How does a binder grip a surface where oily side chains lie next to a cluster of arginines? The former favor burial away from water, while the latter need polar partners once covered. This is the problem posed by a site on a Toprim domain-containing protein from Nitrososphaerota.

The target is: MVEVDQGGVRGSGVKASRRRVDLLDAFMDLVWKLALESRCGTPIIVEGKRDAESLRRLGVRGEIILLRSIRGVRRLFEGREVGRVILLMDLDREGERAMKLVKKSLEGVVGEVDTSYWRRLHAFKSLGFTQIENLHRIPEKILPRNSHP

The starting nanobody is: DVQLVESGGGLVQAGGSLRLSCAASGFTFSSTSMYWGRQAPGKGREWVSGINVNINYAAYASSVKGRFTISRDNAKNTLYLQMNNLKPEDTALYYCVKENDIGFSYNVKPSDLDYWGQGTQVTVSS

The predicted pose of the binder on its target:
Amino acid sequence: MVEVDQGGVRGSGVKASRRRVDLLDAFMDLVWKLALESRCGTPIIVEGKRDAESLRRLGVRGEIILLRSIRGVRRLFEGREVGRVILLMDLDREGERAMKLVKKSLEGVVGEVDTSYWRRLHAFKSLGFTQIENLHRIPEKILPRNSHP
Amino acid sequence: DVQLVESGGGLVQAGGSLRLSCAASGFTFSSTSMYWGRQAPGKGREWVSGINVNINYAAYASSVKGRFTISRDNAKNTLYLQMNNLKPEDTALYYCVKENDIGFSYNVKPSDLDYWGQGTQVTVSS
């Protein structure tokens, strides 16, 4: 049997605080749900290639759309029947502005513009996290592991 | 040729336990993320549990967390699901699921993302 981290039931990491273990579990639950939405065909909009690569490392495997321009994104969806799209801009002031502009631009074009994953990621800003391109690094920021030379 | 063969299903009373196995072949098992899905009668497919090899982490649907344990044996190319404290609501056809390699493609159809086995039936009687 190969040992795999089982979430809140694993037998290792006894030195980690209860708070850090709970934070890791919350992060991984968010990633699990995001990955499932993606697998079921919900597109995700991010700012750039490095953001998409970070999501891929976390197991987000469905369609990822790079935000090249507000008008470009709207045009992409006008030719499609899309019920739901997820927005994941950076968690800084510019990203918050982009979240609002993209959401407004897609009104009437898609059924729902989901910002809930973006809002849930704010729980991790205390770790210095603001860039989606660093999303895959959050587990190590919460519970650093040995042997990453 | 990719092959996923599920086994270990059956009839069990509520509160009982079962261990599902999935024998895998035709791909590099140790570097491939694997999942269990299920489909109850008259319902859509539901993702139950999975192992992400990139971050070496097992995740669970909220409905099974604390009762089910996913594991893998890379030497035997076998994925497992230990199911404890089974409930009638767990009655379903259980599928072994393999993540397909899509590289960094951005426009991938959902049907191309995963390969599903034939499934093994689990029936939990009250």

Every structure and outcome here is a computational prediction, untested by experiment. Numbering runs sequentially along each chain, and residues belong to the binder unless assigned to the target. Each candidate is made from, and compared with, the best design so far, the incumbent.

What follows from N52→S/Y106→W/P110→H? N52 in CDR2 hydrogen-bonds to the backbone of target L58. In CDR3, Y106 rests against target A52 and pairs backbones with target I64, while P110 grazes target R39 and G41. The combination is predicted to be very harmful. No reliable binding arrangement emerges, and the blame cannot be divided.

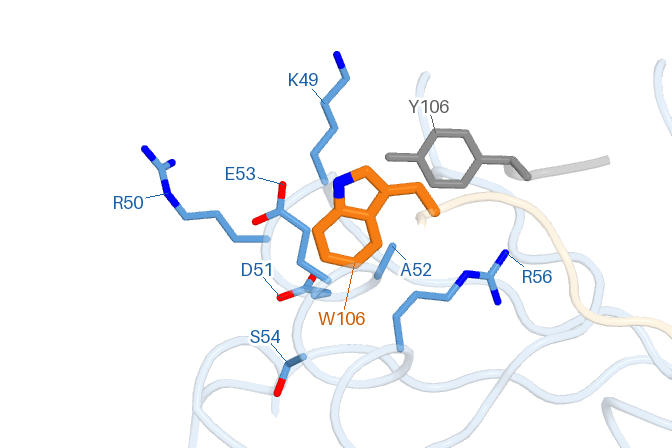
Y106→W, laid onto the earlier pose near target A52 and E53, with the old side chain gray, the new orange and the target blue. Throughout, dashed lines are the polar contacts of just the one model drawn; some don't hold up in repeat predictions, and the text doesn't count them.

How does D101→Q/P110→L/L113→W fare in CDR3? D101 brushes target R61, P110 skims target R39 and G41, and L113 lies against both arginines. This too is predicted to be very harmful. The binder's placement becomes uncertain, perhaps because larger side chains crowd the arginines.

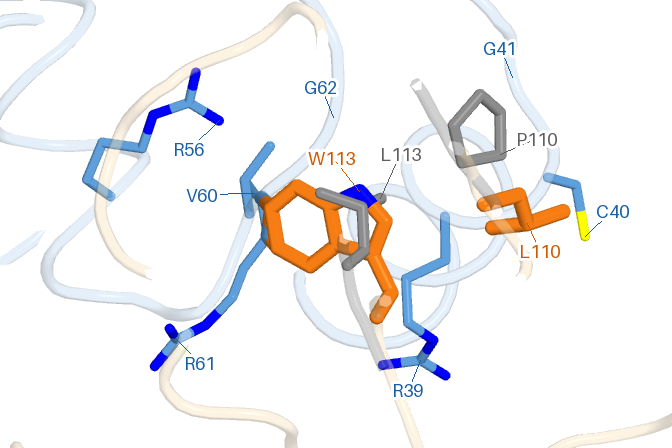
L113→W and P110→L beside target R39, G41 and R61.

What about A58→P/S105→D/Y106→G? A58 in CDR2 pairs backbones with target D5, the S105 backbone bonds to target R56, and Y106 meets target A52 and I64. The set is predicted to be helpful and gives a new incumbent. P58 only grazes target M28, while D105 and G106 make no lasting contact. The binder shifts, giving up contacts with target V2, V4 and G7, and these losses do not explain the gain.

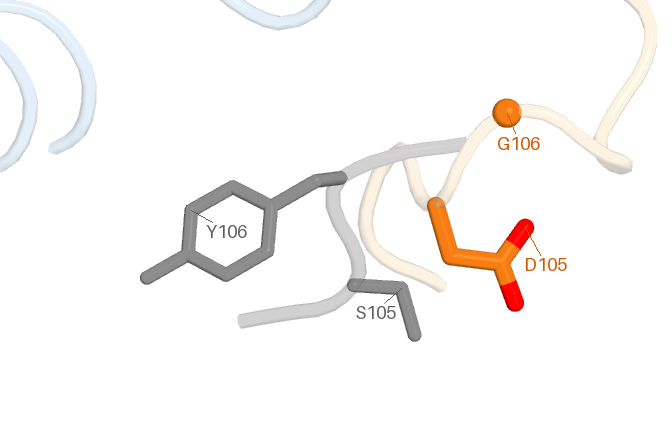
Y106→G and S105→D, with the old binder laid onto the new pose and no target residue close enough to draw.

What does N52→T do alone, at the position that bonds to the target's L58 backbone? It is predicted to be severely harmful, leaving no dependable pose. Threonine is polar too, but its shorter, branched side chain probably cannot reproduce the amide's bonding geometry.

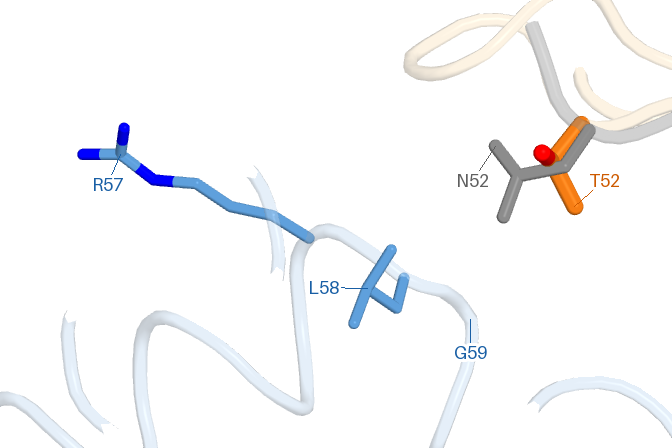
N52→T beside target R57, L58 and G59.

And Y57→T, in CDR2, where the ring now lies against target L24 and L143? The substitution is predicted to be very harmful. The complex is no longer well defined, plausibly because threonine offers too little nonpolar surface for these leucines.

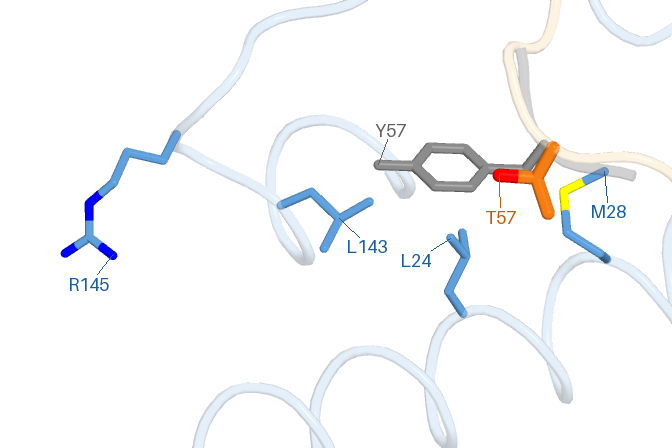
Y57→T near target L24, M28 and L143.

What happens with E99→D/D114→N in CDR3? E99 forms salt bridges with target R39 and R61 and leans on the latter, while D114 pairs with target R39. Together they are predicted to be very harmful. D99 keeps both bridges, and N114 hydrogen-bonds to target R39. Target R61 gains a bridge to D101 but loses its bond to the N100 backbone. Removing the charge at 114 without adding packing may be the cost.

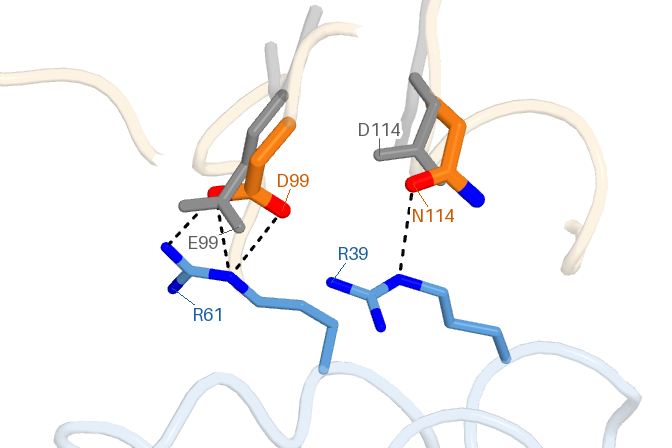
E99→D and D114→N with target R39 and R61.

Where does E99→D/N100→G/F104→Y lead? E99 bridges both arginines, the N100 backbone bonds to target R61, and F104 covers target G62 and E63. This candidate is predicted to be harmful. D99 retains the bridges, but G100 hardly reaches target R61 and Y104 sits against target A52 and E53, suggesting a less favorable path for CDR3.

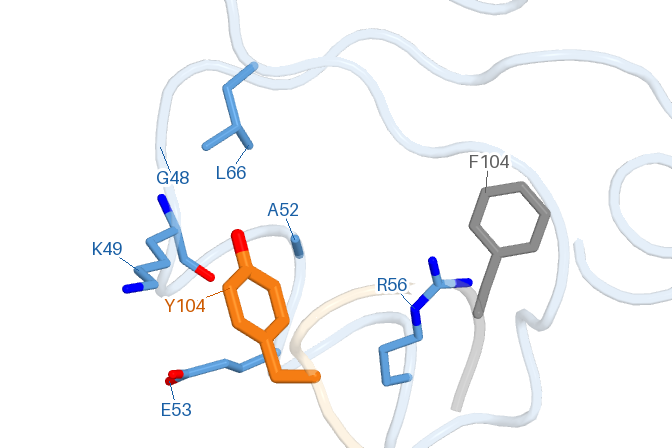
F104→Y near target A52, E53 and R56, with the old binder laid onto the new pose.

What if Y57→I replaces the ring against target L24 and L143? Isoleucine is predicted to be helpful, and it is carried forward. It nestles against target L24 and M28. Given the threonine result, this patch seems to want a substantial hydrophobic group, which need not be aromatic.

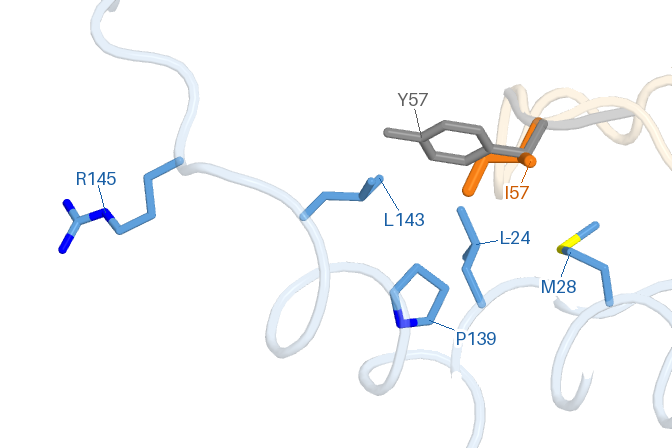
Y57→I among target L24, M28, P139 and L143.

How does P58→W play out, where proline just brushes target M28? It is predicted to be very harmful, and the binder finds no convincing seat. The indole may be too bulky, or proline's rigidity may help shape CDR2.

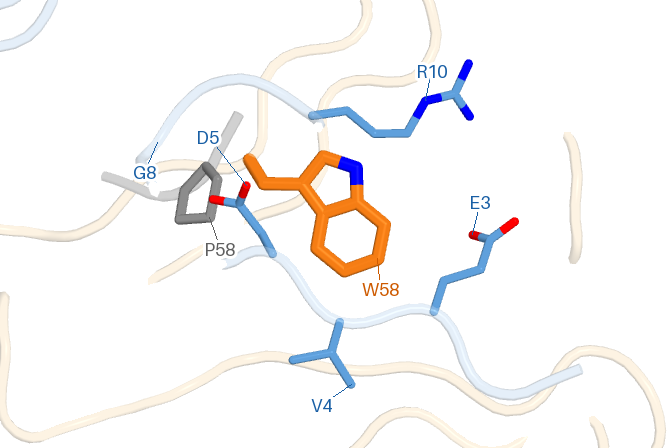
P58→W near target E3, V4 and D5.

What comes of E99→W, when E99 now leans on target R61 and pairs with its charge? The exchange is predicted to be severely harmful. No trustworthy pose remains, probably because a large neutral ring displaces the arginine's acidic partner.

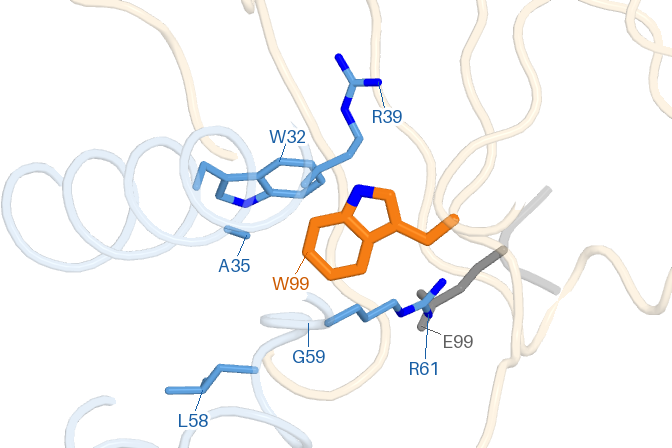
E99→W near target W32, R39 and R61.

What of E99→D/D114→Y, which changes the acids paired with target R61 and R39, respectively? The pair is predicted to be helpful and enters the incumbent. D99 still bridges to target R61, while Y114 hydrogen-bonds to target R39 and lies against both arginines. Target R61 again trades the N100 backbone bond for a bridge to D101, I55 reaches target P139, and the F104 backbone bonds to target R56. Since E99→D also appears in losing candidates, the tyrosine's packing is a plausible explanation, though it is never tested alone.

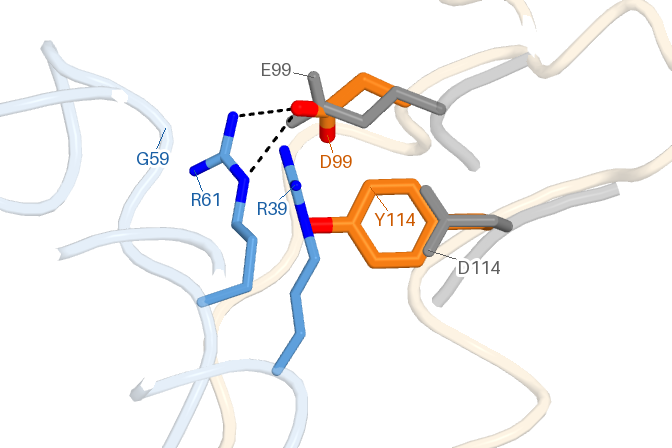
D114→Y and E99→D beside target R39, G59 and R61.

What is the effect of I102→L, at a CDR3 position that only skims target R61? It is predicted to be very harmful. Leucine makes the same faint contact, but Y114 stops packing against that arginine. Side-chain branching at 102 may therefore help position the loop.

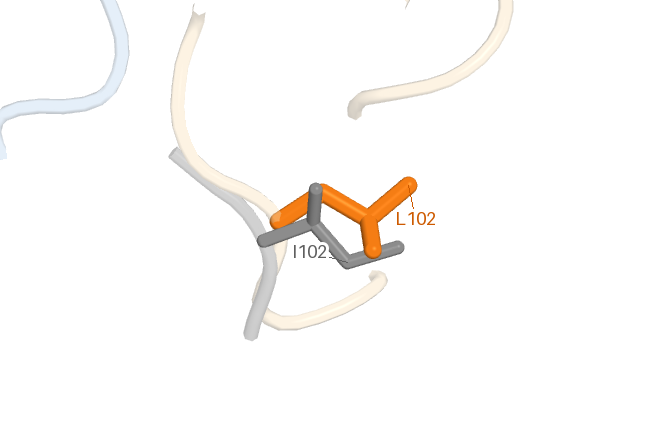
I102→L, with no target residue near enough to be shown.

How about Y35→D/G50→T/N52→P? Y35 in CDR1 presses on target W32, which G50 grazes. N52 now bonds to the backbones of target R57 and L58 and rests against the latter. The trio is predicted to be very harmful, with no clear docking arrangement. Proline cannot donate hydrogen bonds, and aspartate is probably a poor cover for tryptophan.

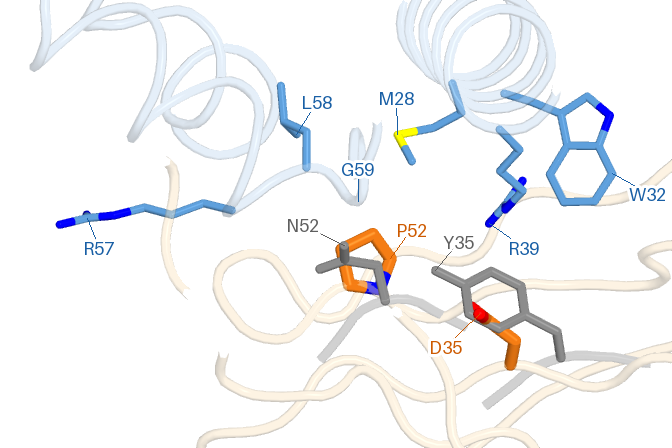
N52→P and Y35→D near target W32, R57 and L58.

What would Y35→W/N54→S/G103→P do? Y35 contacts target W32, N54 in CDR2 touches target R57 and bonds to its backbone, and G103 in CDR3 brushes target R56 and R61. These substitutions are predicted to be very harmful. The pose becomes unreliable, and crowding, a lost hydrogen bond or a stiffened loop could each contribute.

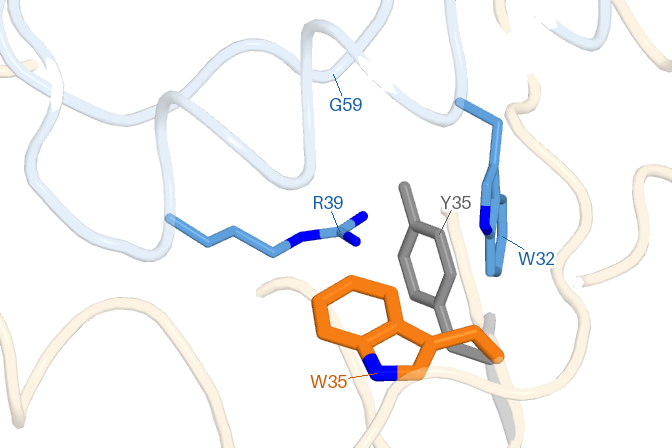
Y35→W, laid onto the earlier pose near target W32, R39 and G59.

What results from N52→F/D101→Y, given N52's bonds to the target backbone and D101's salt bridge with target R61? The candidate is predicted to be harmful. F52 contacts target M28, V31, W32, L58 and G59, and Y101 lies along target R56 and R61. Elsewhere, I57 gains target P139, A59 gains target M28, and K65 bridges to target D29. However, F104 loses its backbone bonds to target R56 and R61 and its contact with target G62. The added packing apparently cannot repay the lost polar interactions.

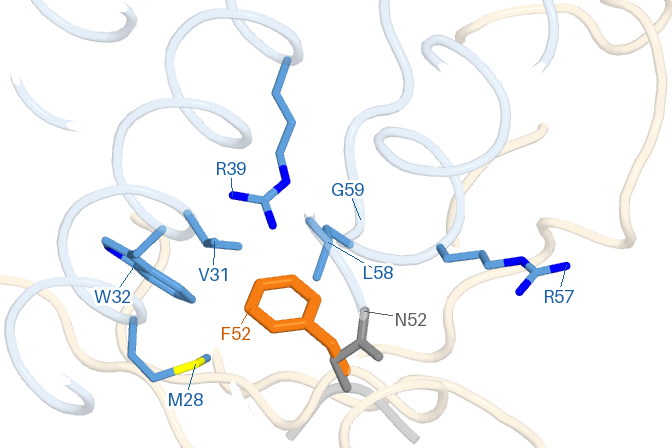
N52→F among target M28, V31, W32, L58 and G59.

How does the site respond to A59→K/F104→L/Y114→K? A59 in CDR2 sits against target W32, F104 holds target R56 and R61 through E63, and Y114 spans target R39 and R61. The change is predicted to be very harmful, leaving the binder's position unresolved. Lysine at 114 probably repels the arginines, although the other substitutions may matter too.

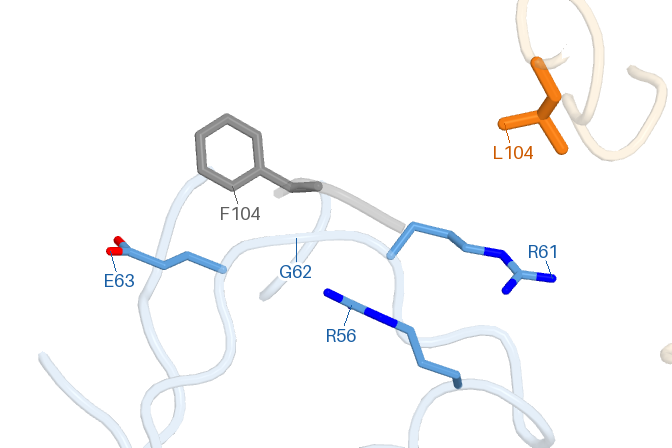
F104→L, laid onto the earlier pose beside target R56, R61, G62 and E63.

And D99→T/D101→E/I102→P, where both aspartates pair with target R61 and I102 lightly touches it? This set is predicted to be severely harmful. No credible pose emerges. Removing one charge, moving another and constraining the backbone may dismantle the arginine's cradle.

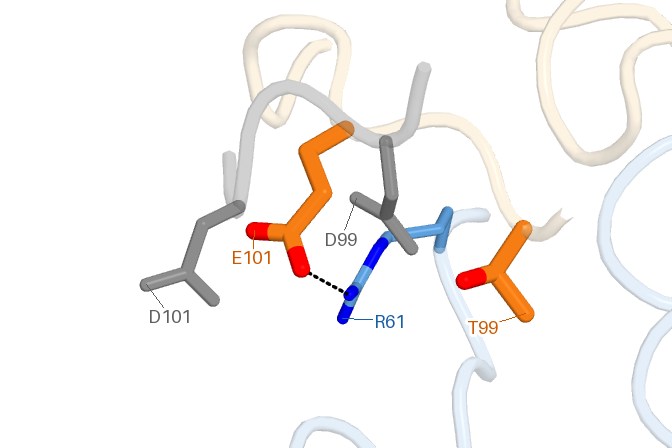
D101→E and D99→T around target R61.

What do N52→V/I57→F/G103→D bring? N52 bonds to the backbones of target R57 and L58, I57 meets target L24 and M28, and G103 grazes target R56 and R61. Jointly they are predicted to be very harmful. V52 touches target L58 and G59 without hydrogen bonds, F57 keeps the same partners, and D103 bridges to both arginines while leaning on target R56. Losing the amide at 52 may outweigh the new salt bridges, consistent with every other replacement there.

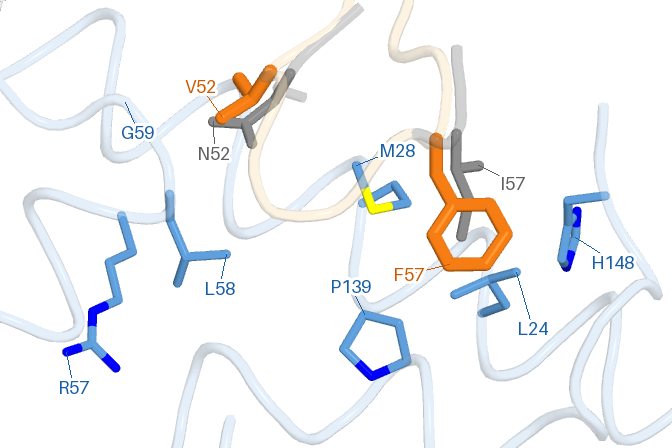
I57→F and N52→V near target L24, M28, L58 and G59.

The best design overall thus carries Y57→I/A58→P/E99→D/S105→D/Y106→G/D114→Y. It is predicted to be far better than the starting nanobody, and its interface is modelled with confidence.

Its sequence is: DVQLVESGGGLVQAGGSLRLSCAASGFTFSSTSMYWGRQAPGKGREWVSGINVNINIPAYASSVKGRFTISRDNAKNTLYLQMNNLKPEDTALYYCVKDNDIGFDGNVKPSDLYYWGQGTQVTVSS

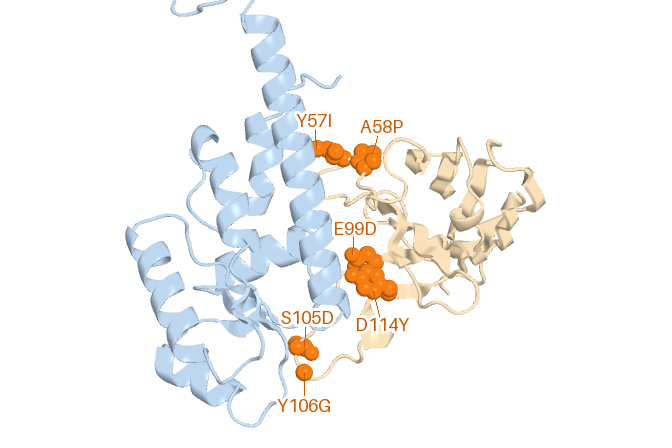
The whole final complex, with the target pale blue, the binder pale orange and side chains that differ from the start as orange spheres.

What, then, does this target want? On its hydrophobic patch, the predictions favor isoleucines at binder positions 55 and 57, together covering target L24, M28, L58 and P139. Y35, W47, A59 and A61 surround target W32. Nearby, asparagines at 52 and 54 suit the target's backbone at R57 and L58, with the firmer evidence for N52.

Around the arginines, the predictions favor charge combined with packing. Aspartates at 99 and 101 pair with target R61, L113 lies against it, and tyrosine at 114 spans target R39 and R61. F104 adds backbone hydrogen bonds and covers target G62 and E63.

They disfavor replacing N52, putting a small polar residue at 57, placing tryptophan at 58 or 99, and even exchanging I102 for leucine. Asparagine or lysine at 114 also looks unwise, although each appears only alongside other substitutions. Extra contacts alone do not ensure better predicted binding, particularly when they cost hydrogen bonds to the target's backbone.